Side-chain recognition between an antibody Fv and a bacterial HNH domain-containing protein

The starting design is an antibody Fv that sits across a largely helical surface of a bacterial HNH domain-containing protein, with both of its chains in contact.

Target sequence: MTNNNNSILGYHSKYHSKPTNCQLCMRKISLTFHHLIPKKMHRRTFFRKTHTRDALNQGIWICRKCHSGLHKLFDEMTLAKQFNTLEKLKQNTAVQKHVTWVAKQKVTD

Starting design: VH: QVQLVQSGAEVKKPGASVKVSCKAFGYTFTDSFMHWVRQAPGQGLEWVGWIYLKDGDTKYAQKFQGRVTMTRDTSISTAYMELSRLRSDDTAVYYCARNVYSEKTGVSIVWGQGTMVTVSS VL: DIQMTQSPSSVSASVGDRVTIACRASQDINISLNWYQQRPGKAPQLLIYAADWLASGVPSRFSGSGSGTDFTLTINSLQPEDFATYYCQQNLDEPYTFGGGTKLEIK

In silico complex, binder last:
């Protein structure tokens, strides 16, 4: 994705400063990196030809429970095509339910 | 809290265009999607599309692609939906709507009051 | 497009009754399903999201269930204000399609 949605921040979270809080549930806890276009999709011709390497490597830092929840809710093609920005994920009501549940879990880190 | 106020009713002839406005009050305008939904008289709800208010990105249902344009003016907290080449079956109430999320209370959706668009010769 | 089919199209019931409304998606949508209530002359209001969570301010007599393709809205002990039209909507994939609606009428 090379448009302004992701270029406003201009950063690949994996290669720049990692936030202290999960970008979905806001808990202060260990984070994992979620590629907005999941890595398995990077080898697909459509994504290779429509996205720069920088765009394919964009992602968000979220806790393991939020990350697992996304993959439980959506397959990787759906994530890559329908939920490929933080804002689209935050807008989705199924994600909002999961994140609300995660936000109430104890931080054991 | 968040309130959405829409422009008034419109009467149009076939082939004309209509532009409906939706002004937001009470919260940060730019950090959300505005959805547009229509309802023909006596009929069900139909999703038209969304606009992301921060950058103006849009997605339209295919049946409206090429006839609908959604825009926004962030300086006055207003979203717009323009529908061109109107037909009689575009007669409907047009609603704007946005999600409001709270960690404490969960999800709600705020709707505008609706704008009746009547297309008749 | 994902098709959403509601049944029944209308229901007659009395205050105090229990009513169930069904919604079927044409493909697996996991829990990406919302329920709306619309009173005559008013905008719709979100009732349930993610198949089974109540929206803000919604009374506990409303409940949702289901996942995948088959979903149910249940209203326990109907109140006078519950006589309205109910819509399901999937929000997995654009266009975010609605069911055809179920009109709940007083008997």
């Amino acid at each position: 994705m090379t448009n302004n949605n992701n270029s406003i921040l201009g950063y690949h979270s994996k290669y720049h400063s990692k936030p202290t809080n999960c970008q979905l549930c806001m808990r202060k806890i260990s984070l994992t990196f979620h590629h907005l276009i999941p890595k398995k999709m990077h080898r697909r011709t459509f994504f290779r030809k429509t996205h720069t390497r920088d765009a394919l490597n964009q992602g968000i830092w979220i806790c393991r429970k939020c990350h697992s929840g996304l993959h439980k809710l959506f397959d990787e093609m759906t994530l890559a095509k329908q939920f490929n920005t933080l804002e689209k994920l935050k807008q989705n009501t199924a994600v909002q339910k999961h994140v609300t549940w995660v936000a109430k879990q104890k931080v054991t880190d | 809290q968040v309130q959405l106020v829409q422009s008034g009713a419109e009467v149009k002839k076939p082939g004309a265009s209509v532009k409906v406005s939706c002004k937001a009050f009470g919260y940060t305008f730019t950090d959300s999607f505005m959805h547009w939904v229509r309802q023909a008289p006596g009929q069900g709800l139909e999703w038209v599309g969304w606009i992301y208010l921060k950058d103006g990105d849009t997605k339209y249902a295919q049946k409206f692609q090429g006839r609908v344009t959604m825009t926004r003016d962030t300086s006055i907290s207003t979203a717009y939906m323009e529908l061109s080449r109107l037909r009689s079956d575009d007669t409907a109430v047009y609603y704007c709507a946005r999600n409001v999320y709270s960690e404490k209370t969960g999800v709600s959706i705020v709707w505008g009051q609706g704008t009746m668009v009547t297309v008749s010769s | 497009d994902i098709q959403m089919t509601q049944s029944p199209s209308s229901v007659s019931a009395s205050v105090g009754d229990r009513v169930t409304i069904a919604c079927r998606a044409s493909q697996d949508i996991n829990i990406s399903l919302n329920w709306y209530q619309q009173r005559p002359g008013k905008a719709p209001q979100l009732l349930i999201y993610a198949a089974d969570w109540l929206a803000s301010g919604v009374p506990s007599r409303f409940s949702g269930s289901g996942s995948g393709t088959d979903f149910t809205l249940t209203i326990n002990s109907l109140q006078p204000e519950d006589f309205a039209t109910y819509y399901c909507q999937q929000n997995l994939d654009e266009p975010y399609t609605f069911g055809g609606g179920t009109k709940l009428e007083i008997k």

Residues are numbered sequentially along each chain, not by an antibody convention. All structures here are computed, and every statement about binding rests on a prediction for the interface, not on a measurement.

Heavy-chain Phe33, His35, Trp50, Tyr52 and Asn99 gather around target Glu87, Lys88 and Gln91, while CDR-H3 extends to target Gln96 and Thr100. The light chain covers the neighbouring stretch from target Asn92 to Lys97 and reaches across to target Lys72, Leu73, Phe74 and Gln82. Each variant is made from the best design so far, called the parent, and is compared with it.

The first variant changes heavy-chain Phe33 to Val, and the predicted loss is large. In the parent, this CDR-H1 ring lies against target Glu87, Lys88 and Gln91, whose side chains offer hydrocarbon stems beneath their polar tips. Valine is probably too short to cover them, and the variant cannot be placed reliably on the target.

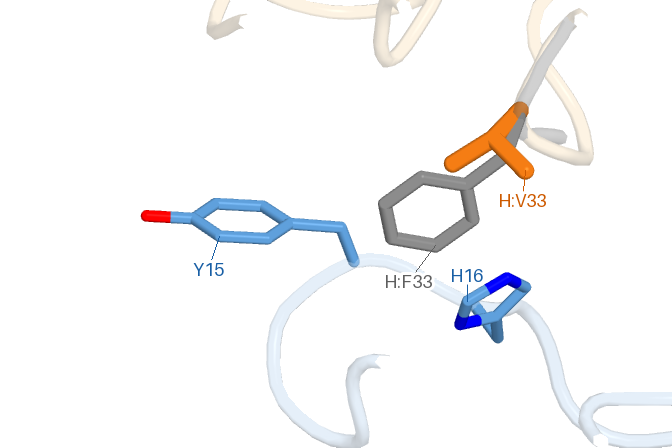
Heavy-chain Phe33 to Val, with the parent overlaid on the variant's pose, showing the old side chain in gray, the new one in orange and target Tyr15 and His16 in blue. These views use one predicted model apiece and draw its polar contacts as dashes; a bond that most other predictions lack is treated as absent in the text.

Heavy-chain Phe33 to Pro ranks far worse than the parent. No dependable binding arrangement emerges to replace the contacts with target Glu87, Lys88 and Gln91. Proline's small ring has no broad aromatic face, and its constrained backbone may also distort the loop.

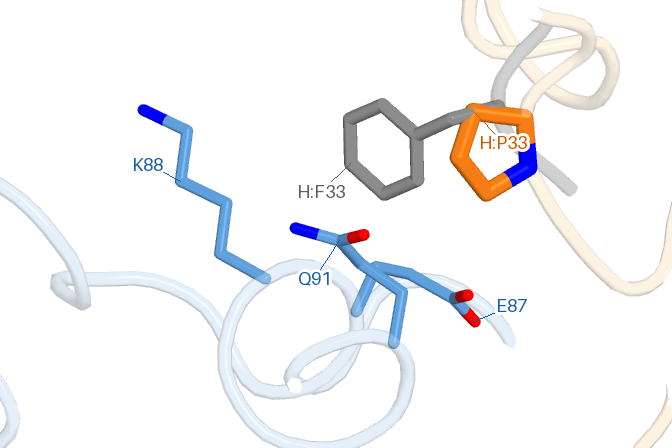
Heavy-chain Phe33 to Pro, with target Glu87, Lys88 and Gln91.

With heavy-chain Phe33 to Tyr, the modelled interaction gets much weaker. Tyrosine keeps the ring and adds only a hydroxyl, so aromatic character alone is not enough. The site may lack room or a hydrogen-bond partner for that group, although the modelled complex is too uncertain to say.

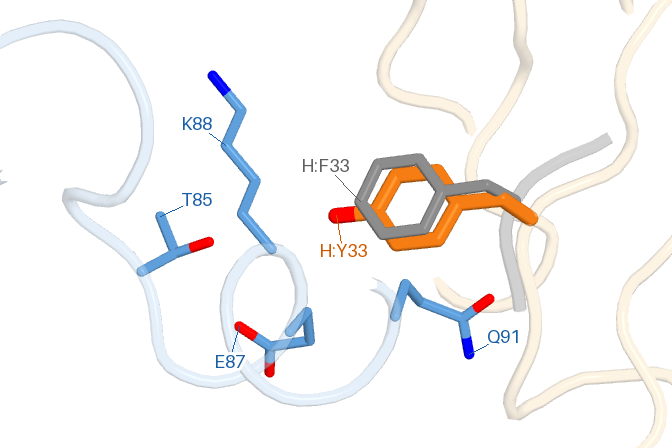
Heavy-chain Phe33 to Tyr, with target Thr85, Glu87, Lys88 and Gln91.

Heavy-chain Phe33 to Arg is predicted to be severely damaging. Arginine could in principle pair with target Glu87, but it would also bring a flexible, positively charged side chain near target Lys88 in place of a rigid nonpolar one. The variant has no well-defined position on the target, and phenylalanine stays.

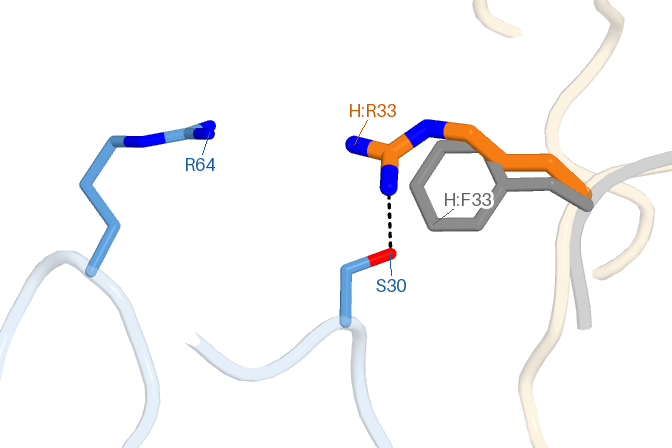
Heavy-chain Phe33 to Arg, with target Ser30 and Arg64 and the parent overlaid on the variant's pose.

Combining heavy-chain Phe33 to Tyr with heavy-chain Asn99 to Pro gives a large predicted loss. The parent's Asn99, in CDR-H3, hydrogen-bonds to the backbone of target Gln91, which a proline side chain cannot do. The new contacts are unresolved, and because the tyrosine alone ranks far worse, the result says little about the proline.

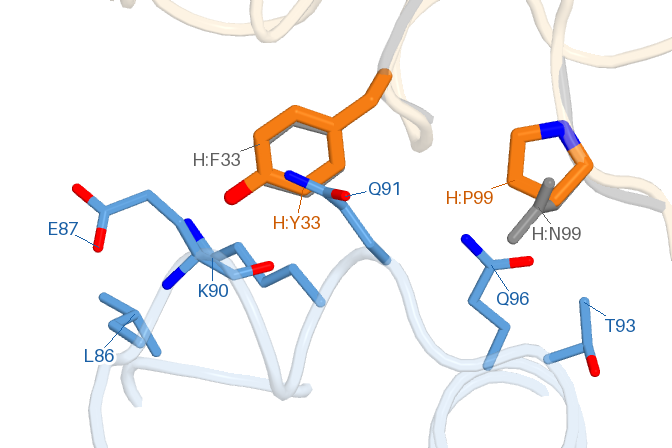
Heavy-chain Phe33 to Tyr and Asn99 to Pro, with target residues including Glu87, Gln91 and Gln96 and the parent overlaid on the variant's pose.

In CDR-L1, light-chain Ser32 to Val brings a predicted gain. Serine only grazes target Phe74, Asn92 and Ala94, whereas valine settles against Ala94, and light-chain Ala50 now meets the same alanine. A small branched hydrocarbon plausibly suits the target's methyl group better than a hydroxyl does. This variant becomes the parent.

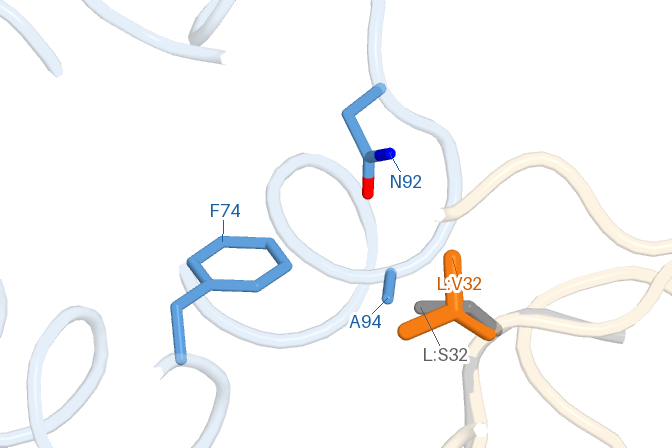
Light-chain Ser32 to Val, with target Phe74, Asn92 and Ala94.

The next variant pairs light-chain Asn34 to Asp with light-chain Trp53 to Ser, and predicted affinity is higher. Aspartate keeps both the hydrogen bond and the close contact that asparagine makes with target Thr93, and its carboxylate may be the stronger acceptor. In CDR-L2, tryptophan rests on target Lys97 and Thr100, while serine merely brushes Lys97. Elsewhere, light-chain Leu92 gains a contact with target Thr78. The bulky ring thus appears dispensable in this combination, but neither substitution can be credited separately. Both are carried forward.

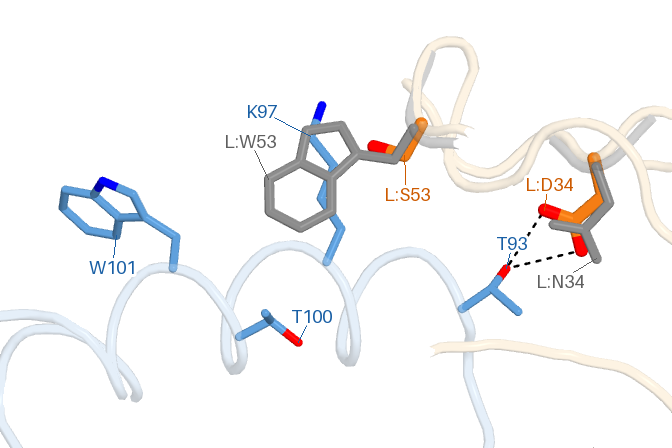
Light-chain Asn34 to Asp and Trp53 to Ser, with target Thr93, Lys97, Thr100 and Trp101.

Light-chain Asn91 to Gly, in CDR-L3, ranks worse. Its backbone hydrogen bond to target Asn92 survives, but the bond to target Thr93 disappears with the side chain. That loss, perhaps together with glycine's flexibility, seems to outweigh an added contact between light-chain Ile31 and target Ala94. The parent keeps its asparagine.

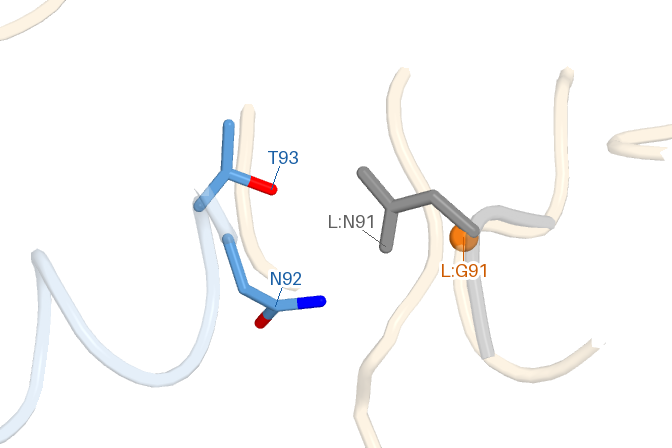
Light-chain Asn91 to Gly, with target Asn92 and Thr93.

Changing heavy-chain Lys54 to Met leaves predicted affinity about the same. Neither side chain at this CDR-H2 position holds a consistent contact with the target, which may be why removing the charge matters little. Light-chain Asn91 gains a hydrogen bond to target Asn92, while light-chain Leu92 loses touch with target Thr78. The substitution is not retained.

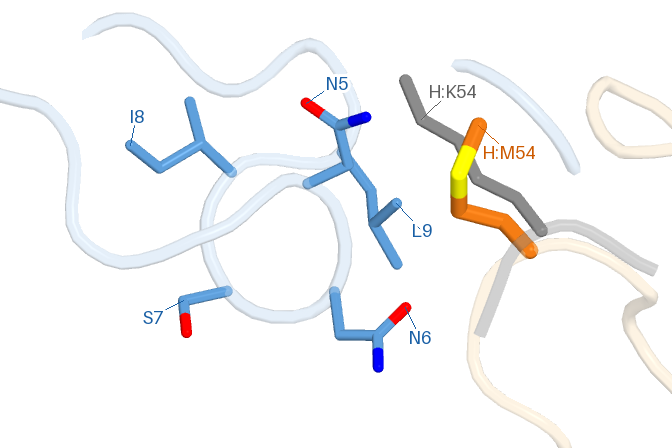
Heavy-chain Lys54 to Met, with target Asn5 through Leu9.

Light-chain Asp34 to Ser makes the modelled interaction far weaker. The parent's aspartate touches target Thr93 and hydrogen-bonds to it, whereas the serine variant yields no trustworthy complex. Since asparagine and aspartate both make this bond, a likely reading is that serine, though polar, lacks the reach.

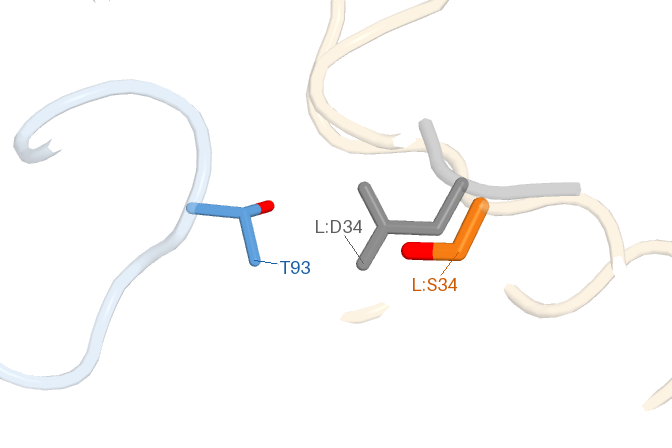
Light-chain Asp34 to Ser, with target Thr93.

When light-chain Asn30 to Val accompanies light-chain Asp34 to Ser, predicted affinity is far lower than the parent's. Asn30 in CDR-L1 hydrogen-bonds to the backbone of target Lys72 and leans on target Leu73. A valine side chain cannot supply that bond, but the variant's placement is uncertain, and Ser34 by itself already brings a large loss. The valine's own effect remains unknown, and neither substitution is kept.

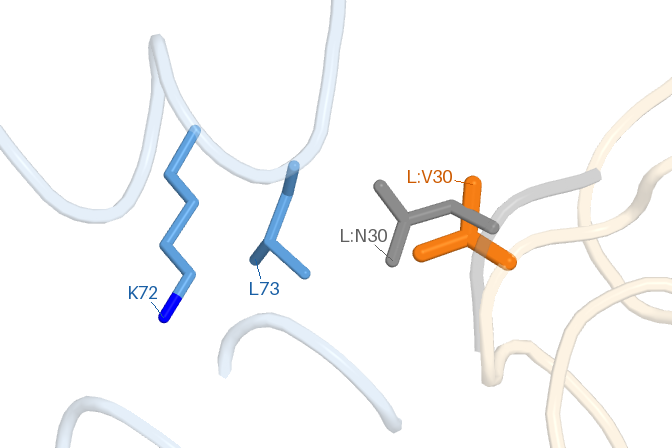
Light-chain Asn30 to Val, with target Lys72 and Leu73.

Heavy-chain Tyr101 to Leu is predicted to be tolerated, with no clear change in rank. Leucine preserves the CDR-H3 contact with target Gln96 but gives up the hydrogen bond to target Thr100, and light-chain Leu92 parts from target Thr78. This suggests that covering Gln96 is sufficient here and that the hydrogen bond adds little. The parent, with tyrosine, stands.

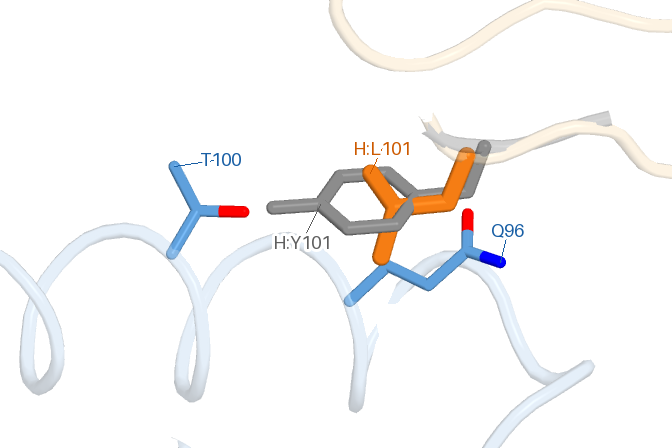
Heavy-chain Tyr101 to Leu, with target Gln96 and Thr100.

Further along CDR-H3, heavy-chain Glu103 to Tyr ranks better. Glutamate has no lasting partner on the target, whereas tyrosine lies against target Ala103, and heavy-chain Asn99 adds close contact with target Gln91. The ring probably extends the interface over a small nonpolar patch that a carboxylate is poorly suited to cover. This variant becomes the parent.

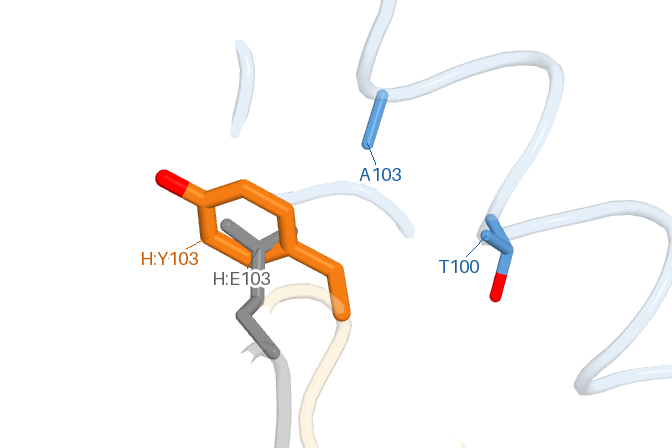
Heavy-chain Glu103 to Tyr, with target Thr100 and Ala103.

Heavy-chain Asn99 to Pro together with light-chain Val32 to Asn produces a predicted loss. Proline gives up hydrogen bonds to target Gln96 and the backbone of target Gln91, keeping only a glancing contact with the latter. Light-chain Asn32 trades the nonpolar contact with target Ala94 for a hydrogen bond to target Asn92. Light-chain Ile31 picks up contact with that alanine, and light-chain Asp93 no longer fits closely against target Gln82. Either substitution, or both, could be responsible, and the parent is unchanged.

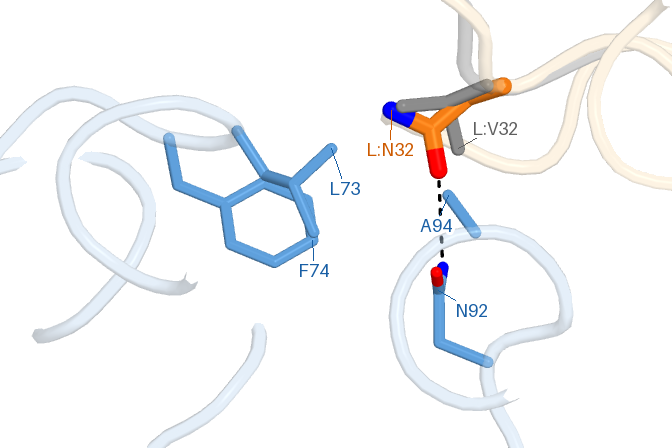
Light-chain Val32 to Asn, with target Leu73, Phe74, Asn92 and Ala94.

A variant with light-chain Tyr49 to Arg and light-chain Ala50 to Asn ranks far worse. In the parent, the framework tyrosine covers target Thr93 and Lys97, and the CDR-L2 alanine fits against target Ala94 and Lys97. Arginine may repel that lysine, and asparagine may crowd a tight space, but without a reliable structure or separate variants both remain conjecture. Neither is carried forward.

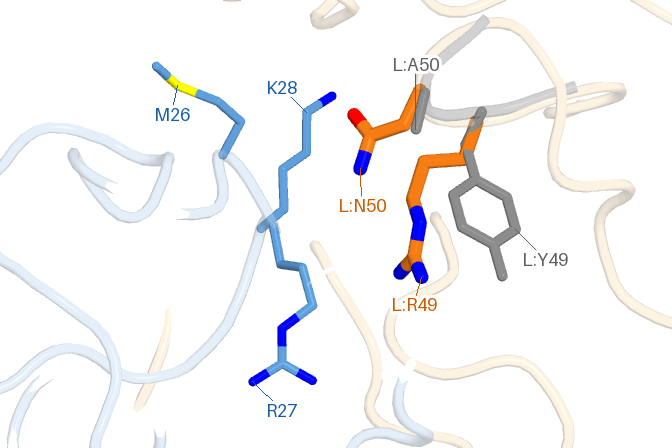
Light-chain Tyr49 to Arg and Ala50 to Asn, with target Met26, Arg27 and Lys28 and the parent overlaid on the variant's pose.

The best-ranked design of the series carries light-chain Ser32 to Val, Asn34 to Asp and Trp53 to Ser, along with heavy-chain Glu103 to Tyr. It ranks far better than the starting design, and its interface is predicted with confidence.

Final design: VH: QVQLVQSGAEVKKPGASVKVSCKAFGYTFTDSFMHWVRQAPGQGLEWVGWIYLKDGDTKYAQKFQGRVTMTRDTSISTAYMELSRLRSDDTAVYYCARNVYSYKTGVSIVWGQGTMVTVSS VL: DIQMTQSPSSVSASVGDRVTIACRASQDINIVLDWYQQRPGKAPQLLIYAADSLASGVPSRFSGSGSGTDFTLTINSLQPEDFATYYCQQNLDEPYTFGGGTKLEIK

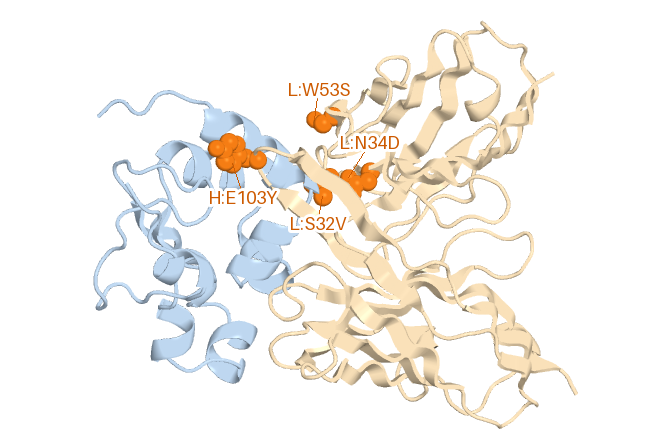
The whole final complex, with the target in pale blue, the binder in pale orange and the side chains that differ from the start as orange spheres.

Against this target, the predictions favor closely matched side chains at two sites. Over target Glu87, Lys88 and Gln91, they favor phenylalanine at heavy-chain position 33, where valine, proline, arginine and even tyrosine are best avoided. At target Thr93, they favor hydrogen-bonding side chains with enough reach, namely light-chain Asp34 and Asn91, and disfavor shortening these to serine and glycine respectively.

Around those sites, predicted gains come with covering the target's alanines, using light-chain Val32 at target Ala94 and heavy-chain Tyr103 at target Ala103. The predictions also favor keeping the hydrogen-bonding amide of heavy-chain Asn99, and the ring and small side chain of light-chain Tyr49 and Ala50 beside target Lys97, although that evidence comes only from paired substitutions. There is more latitude at heavy-chain position 54, which accepts lysine or methionine, at heavy-chain position 101, which accepts tyrosine or leucine, and at light-chain position 53, where serine serves in the company of light-chain Asp34.